A lone tryptophan, the only one in the chain, sits among the mostly helical residues that form this site on a bacterial MarR family transcriptional regulator. Our binder is a 77-residue minibinder with three helices. Nothing here is measured in a lab: the structures are computer predictions, and so is every verdict on binding.

The target: MAQVVRANYNRMQVHLGKLGLYPGQPPILFMLWEQDGRTQTELCERLELKPATITVMLRRMEKAGLIKRKTDENDLRVSRVYLTEQGRQIRSKVEEAVRALDDECFDGFIEEEKVLLRRFLIHIRNNLIKS

The starting binder: SFKKSIKELLNLIAEAEKDPKKRGEIAFKAFFLAYRLQHRAMNSGKTSDKAYLLIFIAFMEALLNREEAKEEEEEEQ

The two are predicted to dock like this:
């Protein structure tokens, strides 16, 4: 099980790496694609990251041209994070990367096997979350 | 917490199953939450085998739910 999780993680990093993305960036991008202009504090809390960690990540993303940070107009202590055009446009490429991982993962599966796998995974999940 | 985040992921997958209109968007969100959890688990060095299993199950369920949403969109177009 851990080997499959590790392999899947590594393959996703290959696909994201082709886009110039680092492992922690997609969750931040997803939150901004949902609602642009989120505060740095909100991102930190929602992602359960340390303040120093989110600061480094946002600085790297800004240098890469994916986001811009801007002081809030009403509170100079608040930093808001906005997507650039590049940050908005990269969503479709991230979706393609996820689709490519899906295709790799299920290569050689027929539809009946995917249905059974889904049912088996649901059954295992239900057994494990029951105390 | 790690356990709380796994439960959130599983709840999102369950929501995707119940709401066909939002299934694709919820599955997309669940996929990236699972990706974040995998990243934390791979870097922690102390994650239990049960936590790895739950992350794997959640991730595979997100992939399978996303595939179904894609097929539904193609049929509607």
């Amino acid at each position: 099980m851990a080997q499959v999780v590790r392999a899947n993680y590594n393959r996703m990093q290959v696909h994201l790496g082709k886009l110039g993305l680092y492992p922690g960036q997609p969750p931040i991008l997803f939150m901004l694609w949902e609602q642009d202009g989120r505060t740095q504090t909100e991102l930190c809390e929602r992602l359960e990251l340390k303040p120093a960690t989110i600061t480094v990540m946002l600085r790297r993303m800004e240098k890469a041209g994916l986001i811009k940070r801007k002081t809030d107009e009403n509170d100079l202590r608040v930093s808001r994070v906005y997507l650039t055009e590049q940050g908005r446009q990269i969503r479709s490429k991230v979706e393609e990367a996820v689709r490519a991982l899906d295709d790799e993962c299920f290569d050689g599966f027929i539809e009946e096997e995917k249905v059974l796998l889904r049912r088996f995974l649901i059954h295992i999940r239900n057994n494990l979350i029951k105390s | 917490s790690f356990k709380k985040s796994i439960k959130e992921l599983l709840n999102l997958i369950a929501e995707a199953e119940k709401d066909p209109k939002k299934r694709g968007e919820i599955a997309f969100k669940a996929f990236f939450l699972a990706y974040r959890l995998q990243h934390r688990a791979m870097n922690s060095g102390k994650t239990s085998d049960k936590a790895y299993l739950l992350i794997f199950i959640a991730f595979m369920e997100a992939l399978l739910n996303r595939e179904e949403a894609k097929e539904e969109e193609e049929e509607e177009q």

The binder's second and third helices make most of the contacts. Each round changes the current lead, which at first is the starting design. Swaps are always in the binder, and the residues they touch belong to the target.

Round 1 is E61L+R66F, both in helix 3. Glu61 forms a salt bridge with the target's Arg125, while Arg66 hydrogen-bonds to the backbone of Glu95 and lies against Val98, close to the like-charged Arg99. Here's what the pair does in the prediction: it raises affinity greatly, giving a new lead. Leu61 nestles against Arg118, Leu121 and Ile122, and Phe66 covers Glu95, Val98 and Arg99. Added hydrophobic contact and relief of charge repulsion are plausible reasons, though we cannot divide the credit.

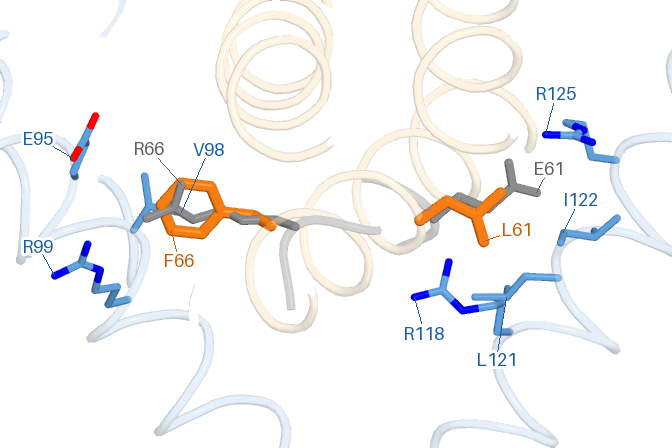
E61L+R66F, with old side chains in gray, new ones in orange and target residues, including Val98, Arg99, Leu121 and Ile122, in blue. Each close-up shows one of several predicted models, with close polar atoms joined by dashes; only those that persist from model to model count as bonds in the text.

Round 2 tries L63N+K70T. Leu63 rests on the target's Asp102, Cys105 and Phe106, and Lys70 lies against Arg99. Basically, the pair pushes predicted binding downward, and we discard it. Asn63 loses Cys105, and Thr70 only grazes Arg99. A polar amide beside Phe106 may be the problem, but neither swap is isolated.

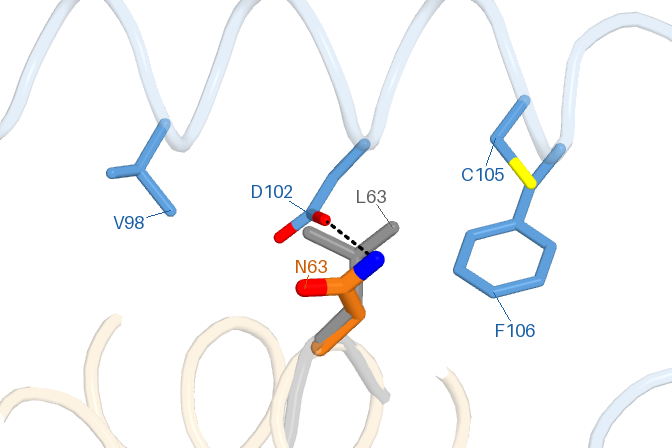
L63N beside the target's Asp102, Cys105 and Phe106.

Round 3 makes Y35H in helix 2, where Tyr35 meets the target's Tyr9, Met12, Gln13 and Leu16. The change is neutral for modelled binding, so the lead stands. His35 gives up Leu16 but hydrogen-bonds to Gln13, perhaps an even trade.

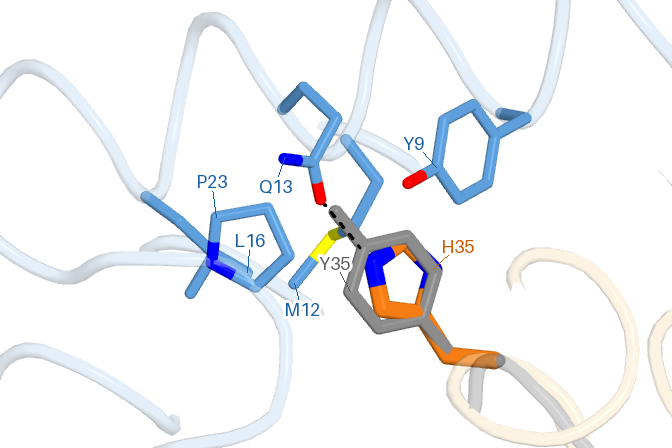
Y35H with the target's Tyr9, Met12, Gln13 and Leu16.

Round 4 combines I13M+F28Y. Ile13, in helix 1, hardly reaches the target's Arg125, whereas Phe28, in helix 2, is surrounded by Phe30, Trp33, Arg91, Val94, Glu95 and Val98. Against the current lead, the pair likely loses on predicted binding and is dropped. Met13 settles onto Arg125, but Tyr28 loses Trp33, Arg91 and Val94. The pocket may lack room for a hydroxyl.

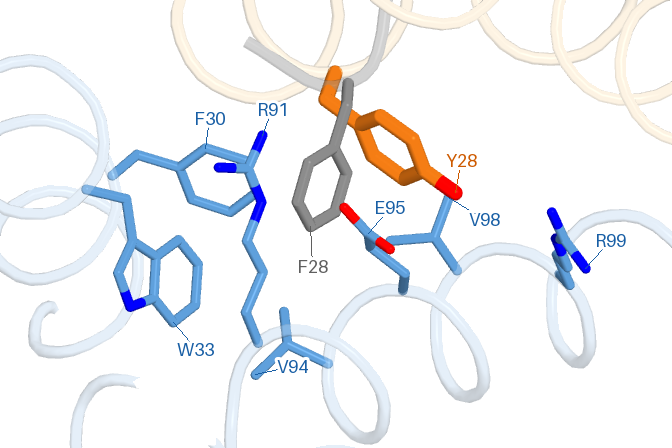
F28Y among the target's Phe30, Trp33, Arg91 and Val94.

Round 5 is R36Q, in helix 2. Arg36 touches the target's Pro27 and Leu47 and hydrogen-bonds to the Leu47 backbone. Here's what the swap does: it leaves computed affinity about the same, and the lead stays. Gln36 keeps Pro27 and the hydrogen bond, suggesting that the positive charge is dispensable.

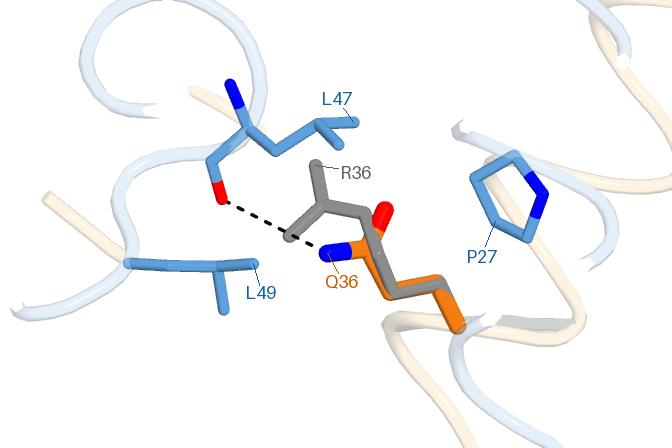
R36Q near the target's Pro27 and Leu47.

Round 6 tests F28Y+K50R. Phe28 occupies the pocket by the target's Trp33, and Lys50, in helix 3, both touches Leu128 and hydrogen-bonds to its backbone. Basically, this pushes modelled binding downward, so neither swap is kept. Arg50 retains only the hydrogen bond. Tyr28 finds a hydrogen bond to Arg99 but again loses Trp33, Arg91 and Val94. The same loss with a different partner swap casts suspicion on the tyrosine.

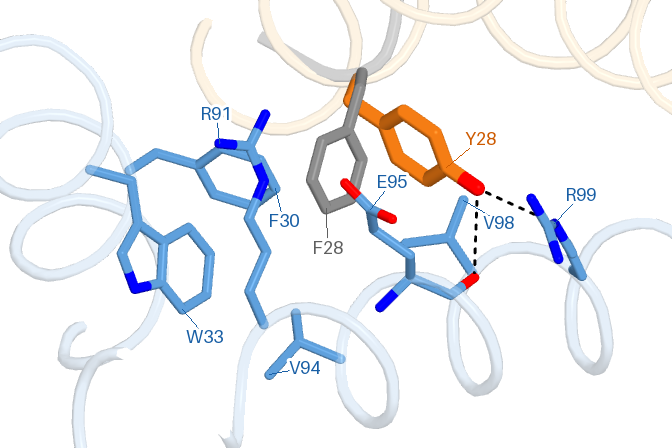
F28Y with the target's Phe30, Trp33 and Arg99.

Round 7 brings F28Q+F56W. Phe28 sits between the target's Phe30, Trp33 and Val94, while Phe56, in helix 3, covers Met1, Val4 and Val5. The change hurts predicted binding and is set aside. Trp56 keeps its neighbors and adds Leu121, but Gln28 loses the same contacts as tyrosine. A flexible amide is probably a poor substitute for the ring.

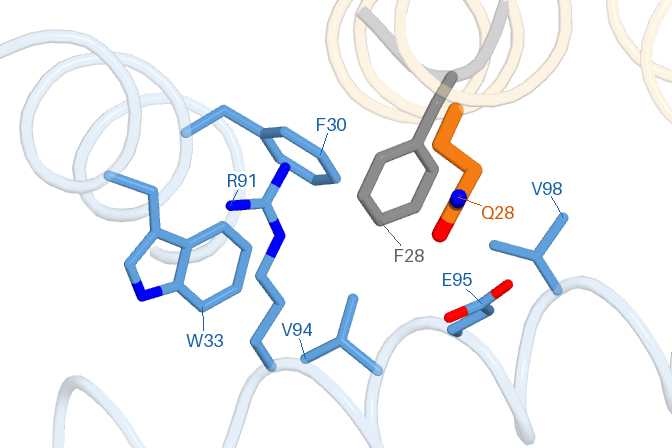
F28Q facing the target's Phe30, Trp33 and Val98.

Round 8 makes R36H, replacing the arginine that lies along the target's Pro27 and Leu47. Against the current lead, it likely ties on computed binding and is not adopted. His36 preserves those contacts and the backbone hydrogen bond, and also reaches Leu49. As with glutamine, keeping that bond may be enough.

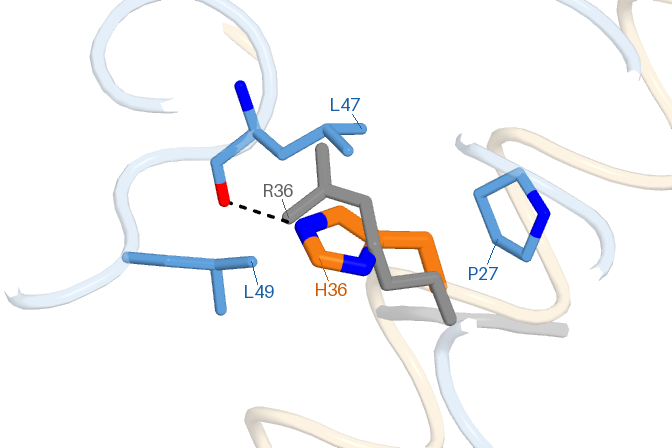
R36H beside the target's Pro27, Leu47 and Leu49.

Round 9 is F32R+E67A. Phe32, in helix 2, contacts the target's Met12, Pro26, Val94 and Val98. Glu67, in helix 3, pairs with Lys114 but sits near the acidic Asp102 and Glu111. Here's what the pair does: it leaves predicted affinity roughly unchanged, and we keep the lead. Arg32 turns toward Phe30 and Trp33 and forms a salt bridge with Glu34, while the binder's Tyr35 picks up Pro26. Ala67 sheds both attraction and repulsion. Gains and losses may cancel.

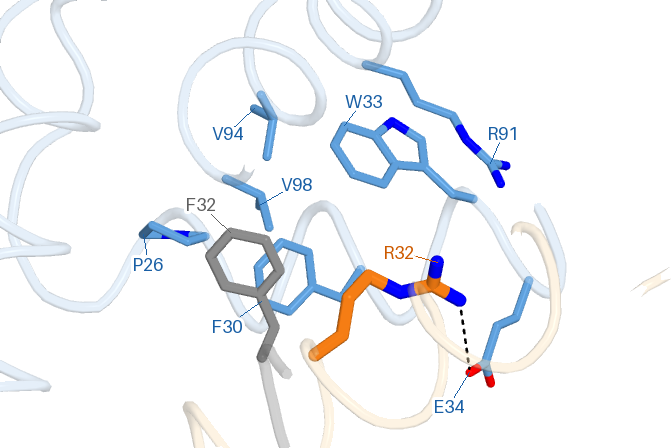
F32R with the target's Pro26, Phe30, Trp33 and Glu34.

Round 10 tries L54M+E68D in helix 3. Leu54 leans on the target's Arg125, Leu128 and Ile129, and Glu68 forms a salt bridge with Arg118. Basically, modelled binding goes nowhere, and so does the lead. Asp68 keeps the bridge, while Met54 merely brushes Leu128. The contacts do not explain why that retreat costs so little.

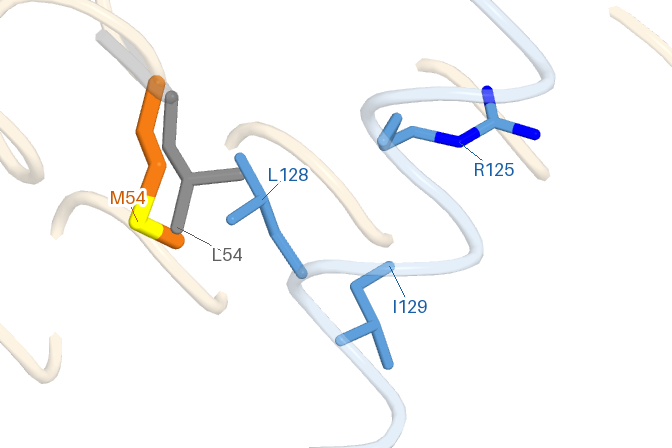
L54M near the target's Arg125, Leu128 and Ile129.

Round 11 makes H39M in helix 2. His39 touches the target's Tyr9 and Pro23 and hydrogen-bonds to the tyrosine. The change is neutral for predicted binding and is not retained. Met39 touches both without the hydrogen bond, so that bond seems to contribute little.

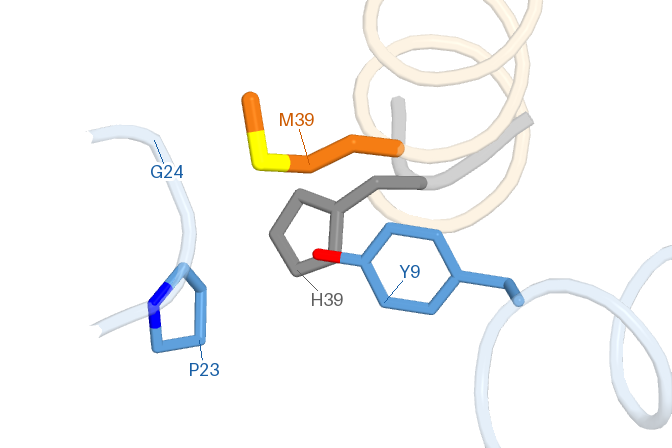
H39M beside the target's Tyr9 and Pro23.

Round 12 pairs I13V+K70G. Ile13 makes only glancing contact with the target's Arg125, and Lys70 lies by the like-charged Arg99. Against the current lead, the computed result is a likely tie, so nothing carries forward. Val13 stays marginal, and Gly70 has no consistent contact. If Lys70 is this expendable, the loss in round 2 more probably comes from L63N.

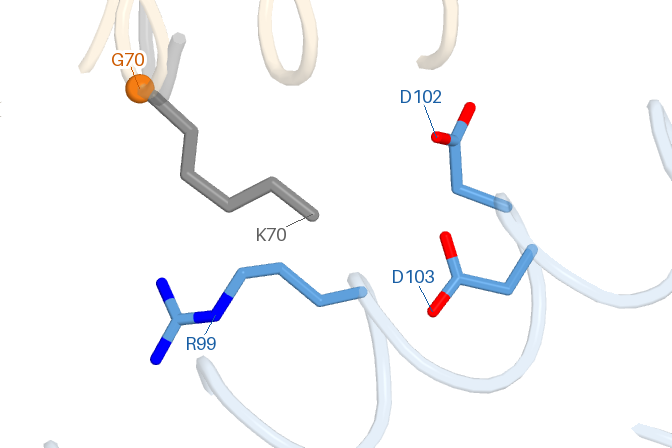
K70G with the target's Arg99, Asp102 and Asp103.

Round 13 is F28M+I57L. Phe28 fills the pocket beside the target's Trp33, and Ile57, in helix 3, meets Leu121, Ile124 and Arg125. Here's what the pair does: it lowers predicted affinity, and we discard it. Leu57 keeps the same partners, but Met28 loses Trp33, Arg91 and Val98. Every replacement of Phe28 so far loses Trp33 and Arg91, which suggests that shape matters as well as hydrophobicity, although none is tested alone.

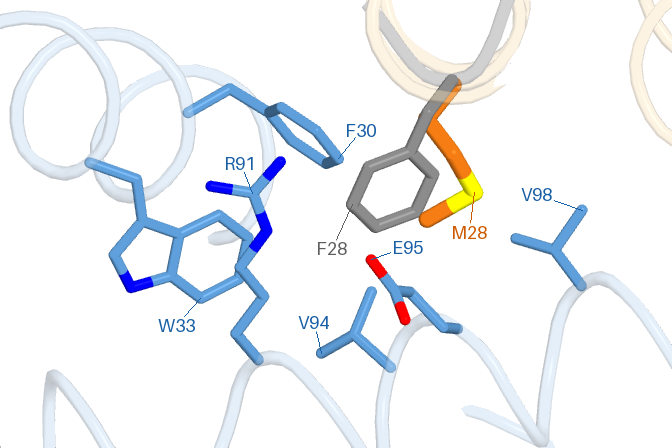
F28M among the target's Phe30, Trp33, Val94 and Glu95.

Round 14 tests K29G+L54N. Lys29, in helix 2, lies on the target's Phe30 and forms a salt bridge with Glu34; Leu54 touches Arg125, Leu128 and Ile129. Basically, the pair pushes modelled binding downward, and the lead holds. Gly29 hardly meets Phe30, and Asn54 hardly meets Leu128. Since Met54 withdraws similarly without a penalty, the cause may instead be the lost salt bridge or the poor helix-forming tendency of glycine and asparagine.

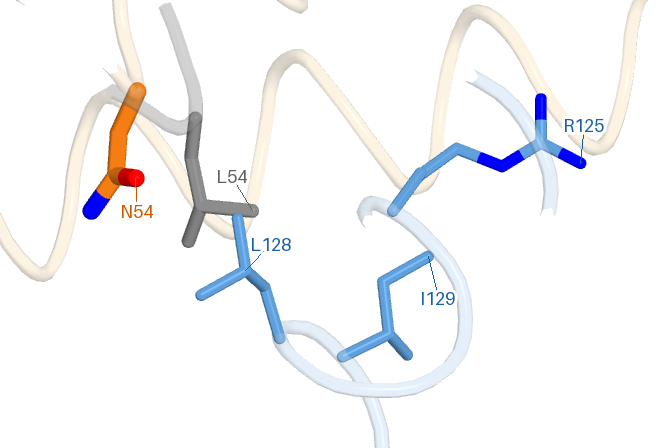
L54N facing the target's Arg125, Leu128 and Ile129.

Round 15 makes F31T in helix 2, where Phe31 contacts the target's Met12, Val98 and Leu101. The change helps predicted binding and becomes the current lead. Thr31 touches only Val98, while the binder's Phe32 gains Phe30 and its Glu74 pairs with Arg99. Perhaps the ring crowds the interface, but the contacts offer no clear explanation.

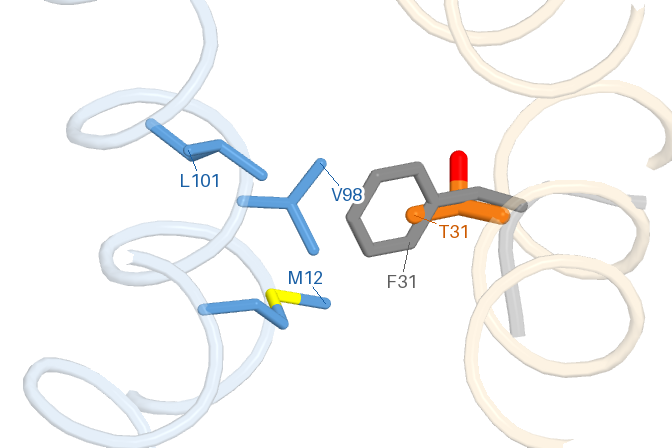
F31T with the target's Met12, Val98 and Leu101.

Round 16 is L63I+L64N, in helix 3. Leu63 now rests on the target's Leu101 and Phe106, and Leu64 on Phe106, Lys114 and Arg118. Against the current lead, the pair likely loses by a wide margin in predicted binding and is dropped. Ile63 touches only Asp102, and Asn64 scarcely reaches Arg118. Both leave Phe106, and nearby binder residues lose contacts too, so the leucines probably anchor this stretch together.

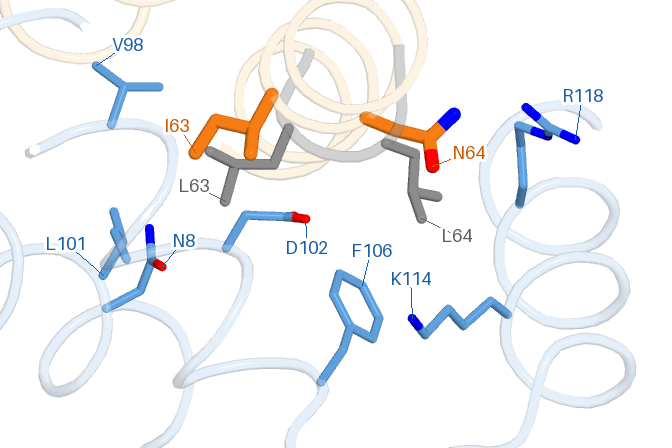
L63I+L64N near the target's Leu101, Asp102, Phe106 and Arg118.

Round 17 combines R36H+N65F. Arg36 contacts the target's Pro27 and Leu47, and Asn65, in helix 3, hydrogen-bonds to Arg118. Here's what the pair does: it raises computed affinity, and both swaps enter the lead. His36 keeps the old contacts, while Phe65 lies against Arg118, a pairing that can offer a cation–π interaction. Because R36H alone is neutral on an earlier lead, Phe65 is the likelier source of the gain.

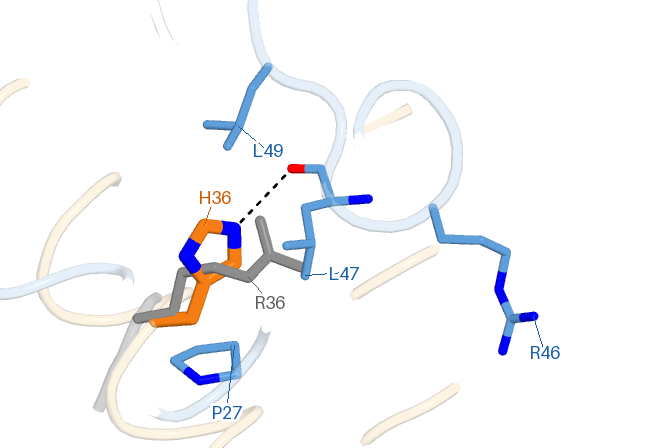
R36H beside the target's Pro27, Arg46 and Leu47.

Round 18 tries H39G+E68Q. His39 touches the target's Pro23 and hydrogen-bonds to Tyr9, and Glu68 pairs with Arg118. Basically, predicted binding stays put, and the lead is unchanged. Gly39 all but leaves Tyr9, while Gln68 lies along Arg118 and hydrogen-bonds to it. Neither the histidine ring nor the glutamate charge appears essential.

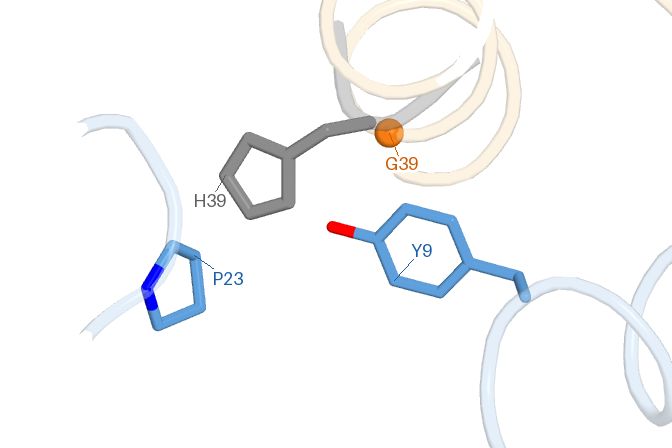
H39G with the target's Tyr9 and Pro23.

The best design overall comes from round 17 and carries F31T+R36H+E61L+N65F+R66F. It is predicted to bind far better than the start, with a confidently modelled interface.

Its sequence: SFKKSIKELLNLIAEAEKDPKKRGEIAFKATFLAYHLQHRAMNSGKTSDKAYLLIFIAFMLALLFFEEAKEEEEEEQ

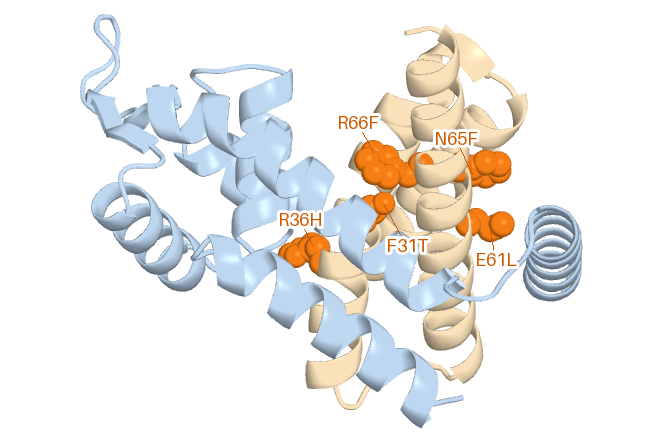
The final complex, with the target in pale blue, the binder in pale orange and side chains that differ from the start as orange spheres.

So what does this target want? On binder helix 2, the predictions favor phenylalanine at 28, against the target's Phe30 and Trp33, and the smaller threonine over phenylalanine at 31. On helix 3, they favor leucines at 63 and 64 over the target's Phe106, leucine at 61 against Leu121 and Ile122, and phenylalanines at 65 and 66 against Arg118 and Arg99. Notice that the target's arginines can be met with nonpolar side chains as well as opposite charges. Most of this evidence comes from paired swaps, so it is firmer for combinations than for single positions.

The predictions are more permissive at binder positions 35, 39, 68 and 70, and at 36, where every side chain tried hydrogen-bonds to the target's Leu47 backbone. They argue against replacing Phe28, even with tyrosine, against combining glycine at 29 with asparagine at 54, and above all against disturbing both leucines at 63 and 64.